The starting design is an antibody Fv directed at a DUF4115 domain-containing protein from Verrucomicrobiota. Every structure and binding outcome described here is computed rather than measured.

Target sequence: MALNRKLSPILRGRPIVKYEARPGQLSITFADGSCLVVRLAGEAPPFSGTGTVEKVLEAGDRFSLVLESGSRLELTLAEPGASVSLRDGRGQVEYLG

Starting design: VH: QVQLVQSGAEVKKPGASVKVSCKASGYTFSQYMINWVRQAPRQGLEWMGMIILQFDNTRYAQKFKDRVTMTRDTSTSTVYMELSSLRSEDTAVYYCARFDIGGGGPRLAYWGQGTLVTVSS VL: DIVMTQTPLSLSVTPGQPASISCRSSESLRARNSFDLLYWYLHKPGQPPQLLIYLVDDRFSGVPDRFSGSGSGTDFTLKISRVEAEDVGVYYCMQFKKLLSTFGGGTKVEIK

Modelled complex:
């Protein structure tokens, strides 16, 4: 898995405060009100923890959100390069990919 | 409508513990964070900590982390703050407050009415 | 912990005159490509704290437009364009970066 050089510095240091899964989609809300939305090829994995984002790793359709604790959220993207969005707490786009 | 209703005033002796409740209504309980803030006489506002309700996960101010425990009971939509090893300096009004993270941006806007805890011998 | 330093500690203001309160943080409150996590509260005796301004410069619902916030990074200001009797109380800045909040020490505003 390779470092996502654009998204990692954007997300680094943001604490997760809400996780919301629905068919084909995962939404993660951070303490600053920003929201990461990921389109998935399947069901969202269970996620029972929280923490502060350290970095994002990607390889093809694989997307890994790595927390400072070392915990990882492993996702399978619906469409590589077209499945991930980040909006800030006021709704403006910070990242698409 | 959003309401946070706290338990009544308490009088405690030094060395005891106090557990203040904060009952939430008018919103989906598990989707928010509850913070605890106090004010002692002649002191400013002091943030004590918070609980992320979805994950039952807490963050405490360093000053309180060895003495404070925050818990939730989702079946009664209630959050608790327990402060142990009470001292006279812990005499204060204790507030719970809801941190909103949706629409309009993150903010701590909804507050309970406050609970006076008096610690005296 | 992020230290929040308010100045002045107190203000005595003639009714109708402006007031300005400064808040400085020990580190940047910037939420990367967005806004600073900085808030202003008014605390009146016998009442819960009352949110005035969130995210530096957004007035909360029902807050009069004589209150305004500004600043970025580490330096922030609350201004009251014309102080009224109902504005008496202690004003606090607060930050909420990384889910660890701290308040400033407060600025007491009185009418002379």
């Amino acid at each position: 898995m390779a470092l996502n050089r654009k998204l990692s510095p954007i997300l680094r240091g943001r604490p997760i405060v809400k996780y919301e899964a629905r068919p084909g989609q995962l939404s993660i809300t951070f303490a600053d009100g920003s929201c990461l939305v990921v389109r998935l090829a399947g069901e969202a994995p269970p996620f029972s923890g929280t923490g502060t984002v350290e970095k994002v790793l990607e390889a093809g359709d694989r997307f890994s959100l790595v927390l400072e604790s070392g915990s990882r959220l492993e996702l399978t993207l619906a469409e590589p390069g077209a499945s991930v969005s980040l909006r800030d707490g006021r709704g403006q786009v910070e990242y698409l990919g | 409508q959003v309401q946070l209703v706290q338990s009544g005033a308490e009088v405690k002796k030094p060395g005891a513990s106090v557990k203040v409740s904060c009952k939430a209504s008018g919103y989906t309980f598990s989707q928010y964070m509850i913070n605890w803030v106090r004010q002692a006489p002649r002191q400013g506002l002091e943030w004590m900590g918070m609980i992320i309700l979805q994950f039952d996960n807490t963050r405490y101010a360093q000053k309180f982390k060895d003495r404070v425990t925050m818990t939730r009971d989702t079946s009664t939509s209630t959050v608790y703050m327990e402060l142990s090893s009470l001292r006279s300096e812990d005499t204060a009004v204790y507030y719970c407050a809801r941190f909103d993270i949706g629409g309009g941006g993150p903010r701590l806007a909804y507050w309970g009415q406050g609970t006076l805890v008096t610690v005296s011998s | 912990d992020i230290v929040m330093t308010q100045t002045p500690l107190s203000l005595s203001v003639t009714p109708g005159q402006p007031a300005s309160i400064s808040c400085r943080s020990s580190e940047s409150l910037r939420a990367r490509n967005s806004f600073d996590l900085l808030y202003w509260y008014l605390h009146k005796p016998g009442q819960p704290p009352q949110l005035l301004i969130y995210l530096v410069d957004d007035r909360f619902s029902g807050v009069p437009d004589r209150f305004s916030g500004s600043g970025s990074g580490t330096d922030f200001t609350l201004k009251i364009s014309r102080v009224e009797a109902e504005d008496v109380g202690v004003y606090y800045c607060m930050q909420f970066k990384k889910l660890l909040s701290t308040f400033g020490g407060g600025t007491k505003v009185e009418i002379k």

Binder residues are marked HC (heavy chain) or LC (light chain), and numbering runs sequentially along each chain.

The heavy chain covers a target strand and nearby loops. HC M33 and I52 rest on target V17, HC Q54 hydrogen-bonds to the backbone of target Y19, and HC F55 lies across target I16, Y19 and S48 to T50. HC P106 and LC A31 and L37 gather around target D32, while LC L99 meets target P15, V17 and A31. LC F35 leans on the target loop from D88 to R90, whose arginine forms salt bridges with LC D57 and D58. Each candidate is built on the best design so far, called the baseline, and compared with it.

The HC F55V and HC P106I candidate, modelled with the target, is seemingly a much weaker binder. It has no reliable pose, so its new contacts are unknown. Valine probably cannot cover the surface that phenylalanine spans, and isoleucine gives up the proline's backbone constraint beside target D32 and G33. Either could be responsible, and neither is kept.

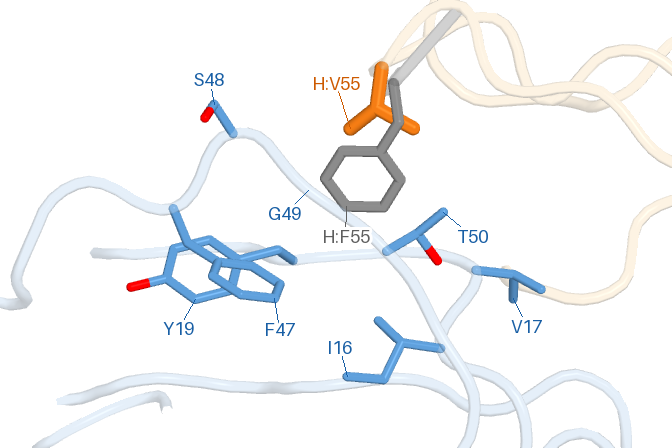
HC F55V is laid onto the baseline pose near target I16, Y19 and S48 to T50, with the old side chain gray, the new one orange and target residues blue. The close-ups each come from a single predicted structure, whose polar contacts are dashed; the description keeps to bonds found in a majority of the models.

Relative to the baseline, HC F55I with LC D58N is predicted to make a poorer binder, with no dependable placement. Isoleucine is hydrophobic but lacks the ring's flat face, and asparagine keeps aspartate's size without the charge that pairs with target R90. Both are plausible costs, and the baseline stands.

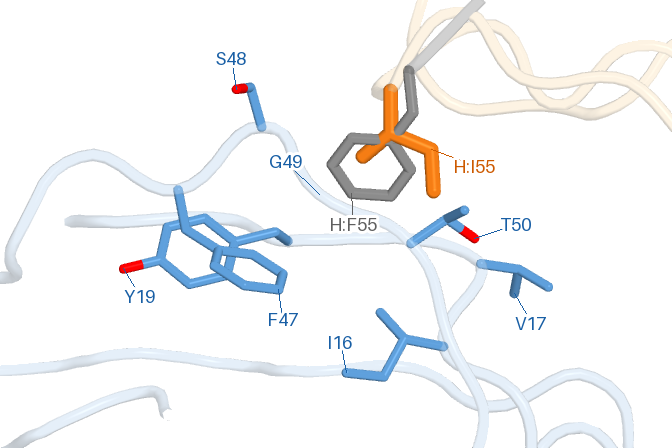
HC F55I is shown among target I16, Y19 and F47 to T50.

For HC F99W with LC F35Y, the prediction is a probable improvement. The tyrosine keeps the ring's contacts with target D88 to R90 and adds hydrogen bonds to the backbone of target D32 and G89. The tryptophan only grazes target A31, as phenylalanine does, while HC F55 gains contact with target F47. A hydroxyl that links neighbouring loops is an attractive explanation, although the pairing leaves the credit unassigned. Both substitutions enter the baseline.

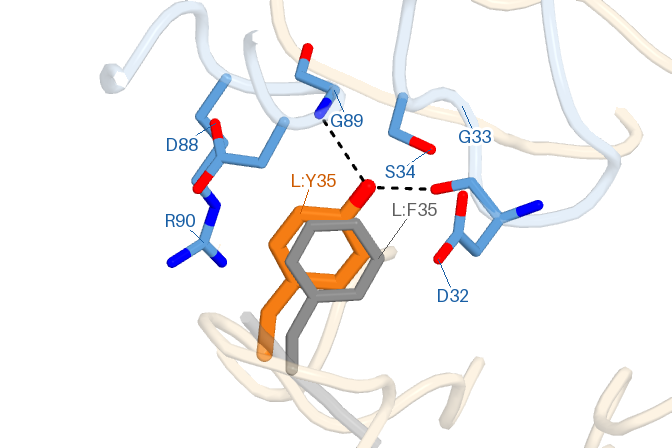
LC F35Y is shown with target D32 and D88 to R90.

Modelled in complex, the HC P106I and LC S34G candidate appears to bind far more weakly, and its pose is uncertain. In the baseline, the proline sits against target D32 and G33 and the serine hydrogen-bonds to target D88. Glycine has no hydroxyl to offer, and both substitutions may loosen their loops. They are set aside.

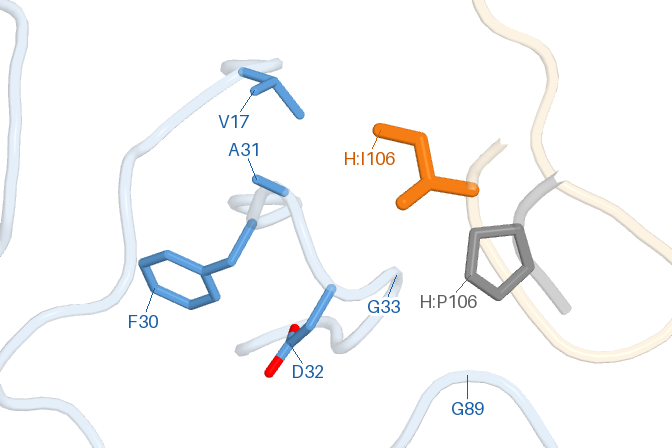
HC P106I is shown beside target A31, D32 and G33.

Compared with the baseline, HC I52R with LC N33T gives a much poorer predicted binder and is dropped. No trustworthy complex emerges. Arginine brings a long, charged side chain to a hydrophobic contact with target V17, likely a poor match, while branched threonine may not reproduce the asparagine's fit against target E94.

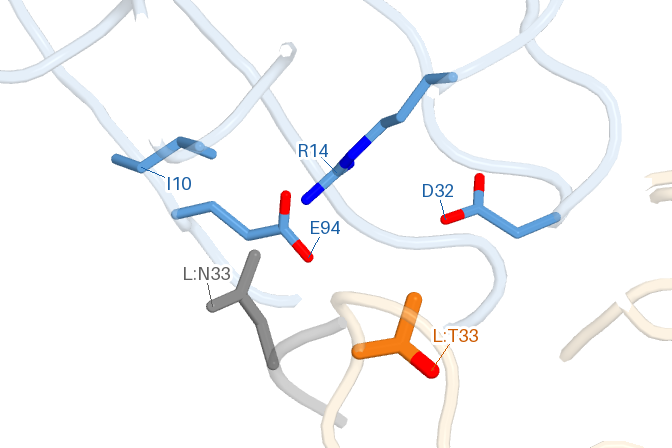
LC N33T is laid onto the baseline pose near target I10, R14, D32 and E94.

HC G105K with LC D58N is computed as a probable large impairment, with the pose unresolved. The baseline glycine makes a backbone-to-backbone hydrogen bond with target G89, an approach that may leave no room for lysine. The pair also adds positive charge and removes negative charge near target R90, which should be unfavorable. The baseline is unchanged.

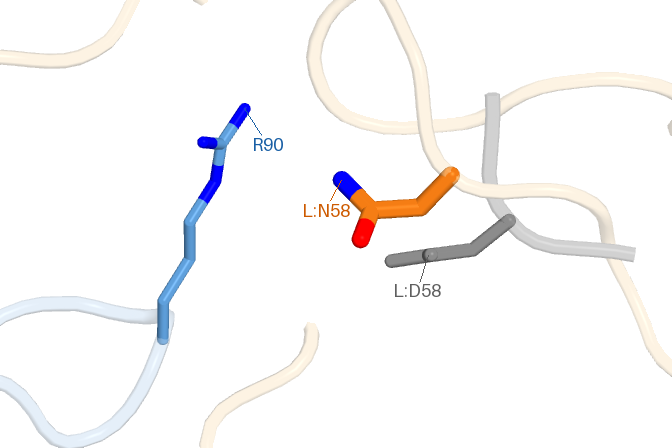
LC D58N is shown with target R90.

The HC Q54V and LC Y35F candidate looks like a far weaker binder in the model, which cannot place it with confidence. Valine lacks the reach and the amide of the glutamine that bonds to target Y19. Returning to phenylalanine removes the hydroxyl near target D32 and G89. Lost hydrogen bonds to the target backbone may explain the drop, and neither substitution is retained.

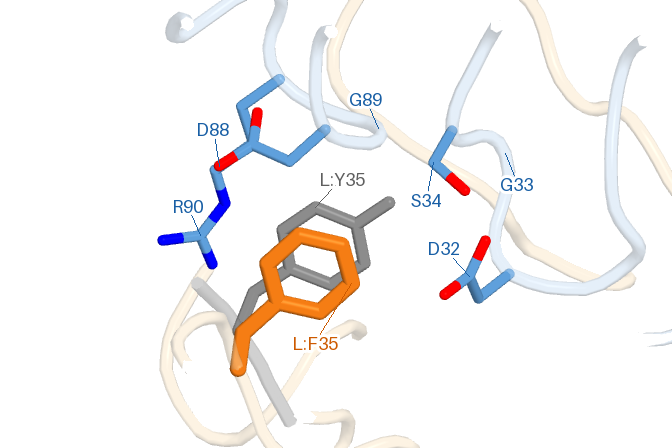
LC Y35F is shown near target D32, G33 and D88 to R90.

Against the baseline, LC R32G with LC D57M is predicted to make a far better binder. The arginine's hydrogen bond to the backbone of target P9 disappears, and glycine merely brushes target R14. Methionine makes no lasting contact, so target R90 loses that salt bridge, along with its hydrogen bond to LC L55. HC Q54 gains contact with target K18, but the contacts do not explain so large a gain. Both substitutions are carried forward, a reminder that a visible bond need not be a net benefit.

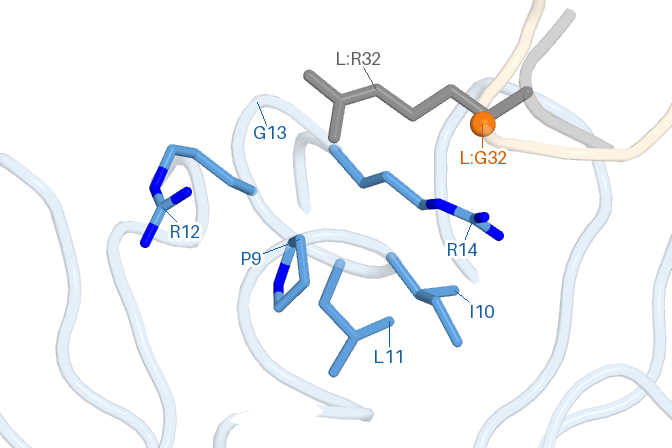
LC R32G is shown alongside target P9 to R14.

HC S30D with LC M57S comes out of the prediction as a probable improvement. Where the HC serine has no persistent contact, aspartate forms a salt bridge with target K18 and also hydrogen-bonds to it through its own backbone. LC position 57 stays disengaged with either residue. Charge pairing is the likelier explanation, though it is not tested alone. Both substitutions join the baseline.

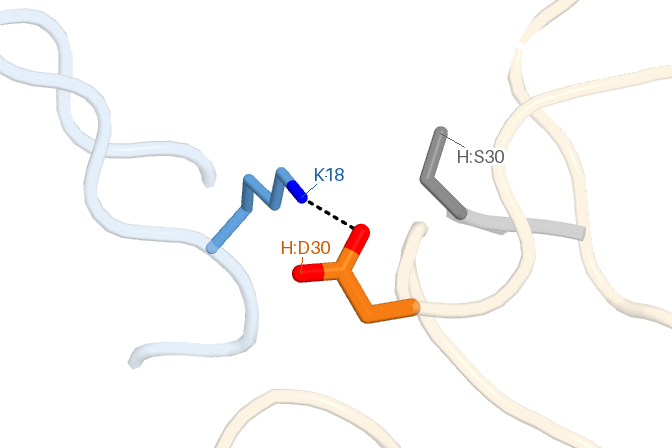
HC S30D is shown with target K18.

The modelled HC P106H and LC L99V candidate is seemingly a much weaker binder. Histidine retains the proline's contacts, reaches target A31 and hydrogen-bonds to the backbone of target D32. The shorter valine, however, keeps target P15 while losing V17 and A31. Farther off, the HC D30 salt bridge breaks and HC Y32 leaves target K18 and T29. The new bond apparently cannot offset these losses, and the pair is discarded.

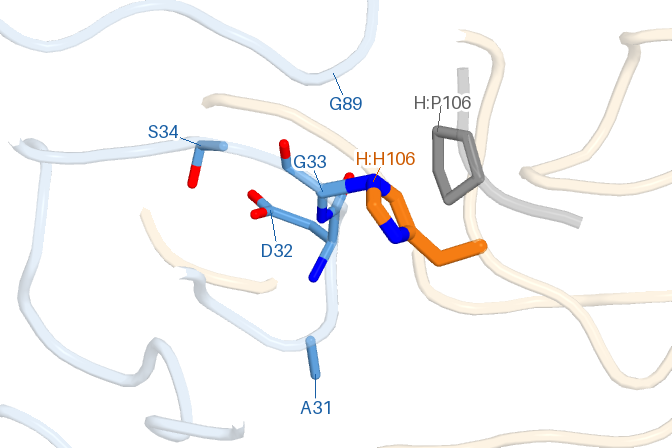
HC P106H is shown beside target A31 to S34 and G89.

Relative to the baseline, HC M33I with LC Y35H is expected to bind far more poorly. Isoleucine still meets target V17. Histidine touches and hydrogen-bonds to target R90 but gives up the tyrosine's links to target D32, D88 and G89, perhaps because it is too short to span those loops. HC I101 gains target T29, while the HC D30 salt bridge and HC Y32 contacts are lost. The baseline holds.

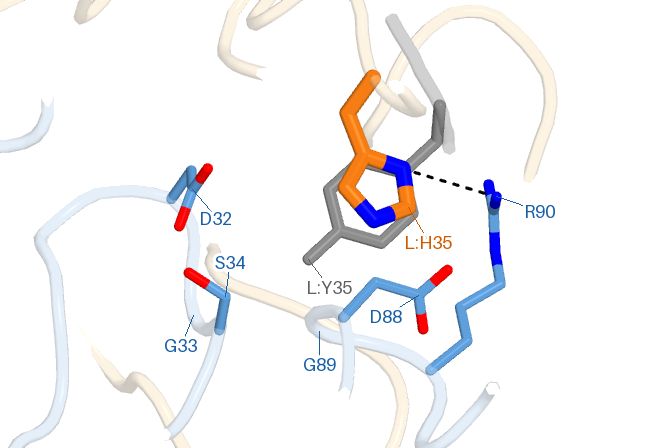
LC Y35H is shown with target D32 and D88 to R90.

For HC G105D with LC L99F, the predicted result is a probable large impairment, without a credible pose. Aspartate adds bulk and charge where glycine skims target G89, and phenylalanine may fit badly in the leucine's place among target P15, V17 and A31. Neither is adopted.

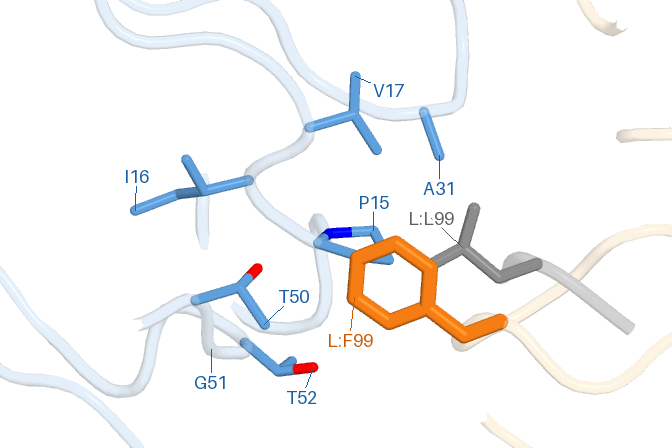
LC L99F is shown among target P15, V17 and A31.

In the modelled complex, the HC I52V and LC A31N candidate seems a weaker binder. Valine still touches target V17, and asparagine adds a hydrogen bond to the alanine's contact with target D32. Yet HC F55 loses target I16 and V17, and LC S34 no longer rests against target D88. Conservative changes may thus unsettle their neighbours, and these are not kept.

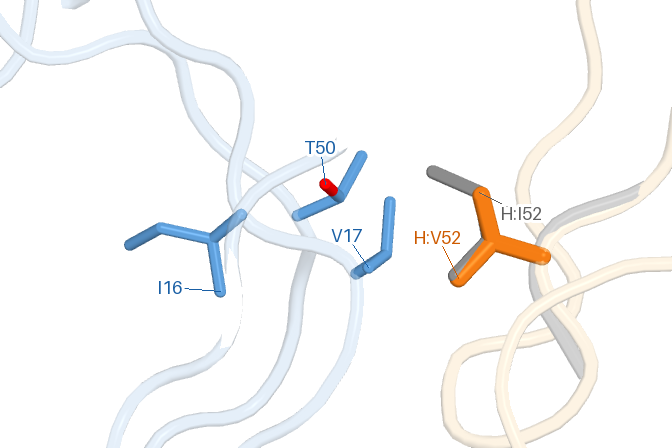
HC I52V is shown near target I16, V17 and T50.

Set against the baseline, HC Q54N with LC D58N makes a much poorer predicted binder. One methylene shorter, the HC asparagine loses the hydrogen bond to target Y19 and only grazes target V17 and K18. The LC asparagine forfeits the salt bridge to target R90. HC Q31 and W99 gain interactions, but the HC D30 salt bridge and HC Y32 contacts go. Reach and charge may both matter here, and the baseline stays.

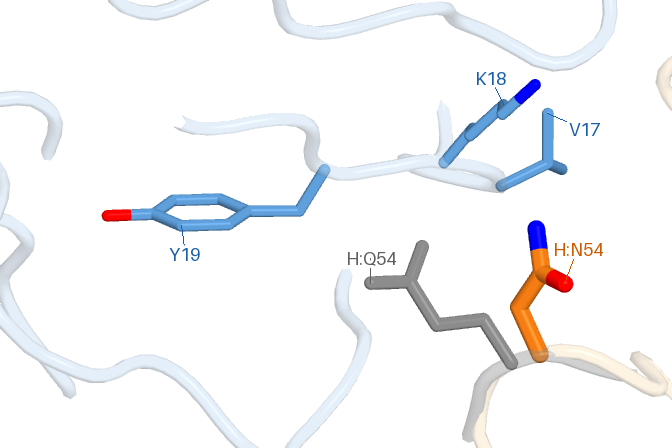
HC Q54N is shown beside target V17, K18 and Y19.

LC L37H with LC L99W is a probable large impairment by computation. Histidine barely maintains the leucine's contact with target D32. Tryptophan reaches target D32 and hydrogen-bonds to the backbone of target G13, but abandons target V17. New hydrogen bonds from HC R59 and W99 accompany losses that include the HC D30 salt bridge, suggesting that the binder shifts to accommodate the larger rings. Both substitutions are left behind.

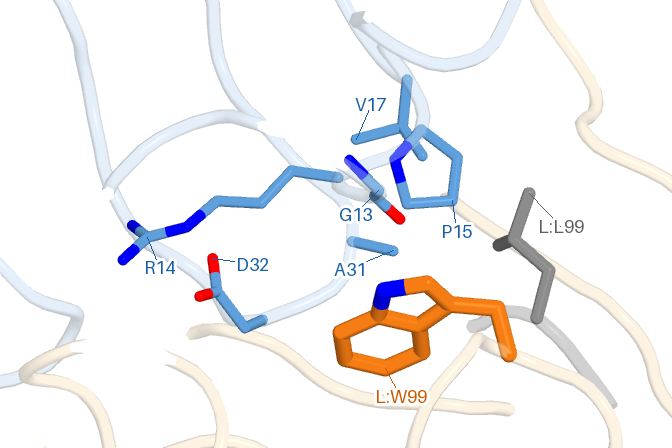
LC L99W is shown with target G13, P15, V17, A31 and D32.

The HC Y32H and HC I101T candidate, modelled with the target, is apparently a weaker binder. Histidine does not sustain the tyrosine's contacts with target K18 and T29, whereas threonine still meets target G33. HC Q31 picks up target K18, but HC D30 loses its salt bridge and HC W99 comes away from target A31 and G33. The smaller, more polar pair may fill this region less well, and it is not retained.

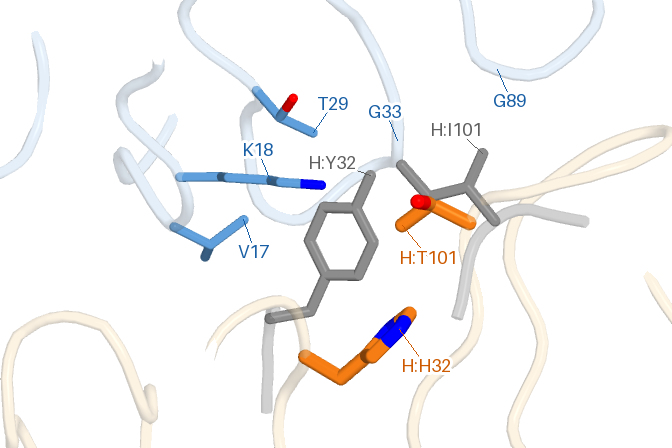
HC I101T and HC Y32H are shown near target K18, T29 and G33.

Compared with the baseline, HC D30Y with HC F55Y yields a far poorer binder in the prediction. HC Y30 has no charge to pair with target K18 and scarcely touches it. HC Y55 hydrogen-bonds to the backbone of target Y19 but loses target F47 to G49, possibly because its hydroxyl repositions the ring. Although HC W99 gains a hydrogen bond, HC Y32 and Q54 lose packing. The pair is dropped.

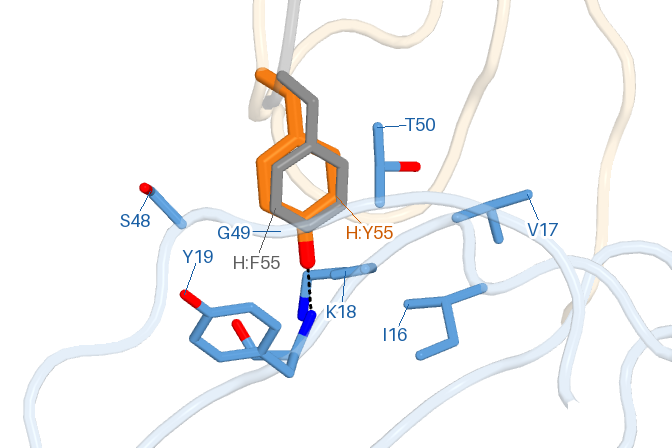
HC F55Y is shown among target I16 to Y19 and S48 to T50.

The best design overall carries HC S30D and F99W with LC R32G, F35Y and D57S, and it is predicted to bind far better than the start, in a confidently modelled complex.

Final design: VH: QVQLVQSGAEVKKPGASVKVSCKASGYTFDQYMINWVRQAPRQGLEWMGMIILQFDNTRYAQKFKDRVTMTRDTSTSTVYMELSSLRSEDTAVYYCARWDIGGGGPRLAYWGQGTLVTVSS VL: DIVMTQTPLSLSVTPGQPASISCRSSESLRAGNSYDLLYWYLHKPGQPPQLLIYLVSDRFSGVPDRFSGSGSGTDFTLKISRVEAEDVGVYYCMQFKKLLSTFGGGTKVEIK

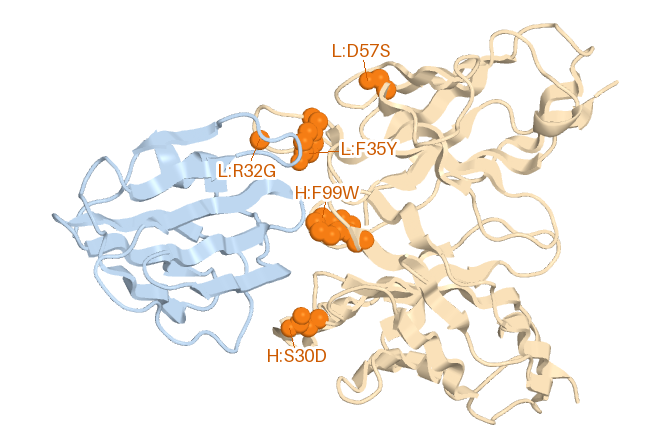
The final complex is shown with the target pale blue, the binder pale orange and the side chains that differ from the start as orange spheres.

Because the substitutions come in pairs, preferences at single positions remain inferences. Around target V17 to Y19, the predictions favor hydrophobic cover with polar groups at its edge. HC M33, HC I52 and LC L99 supply aliphatic side chains for target V17, and HC F55 spreads a plain aromatic ring toward target F47 to T50. An acid at HC 30 complements target K18, tyrosine at HC 32 covers target K18 and T29, and glutamine at HC 54 reaches the backbone of target Y19.

At the target loops holding D32 and R90, the predictions favor a bridging tyrosine at LC 35, serine at LC 34, leucine at LC 37 and a negative charge at LC 58. They also favor hydrophobic HC W99 and I101 alongside compact HC G105 and P106. Small residues suffice at LC 32 and 57. They argue against charge beside target V17, bulk at HC 105 and 106, resizing LC L99, shortening HC Q54 or neutralizing LC D58, and against gaining a hydrogen bond at the expense of the surrounding fit.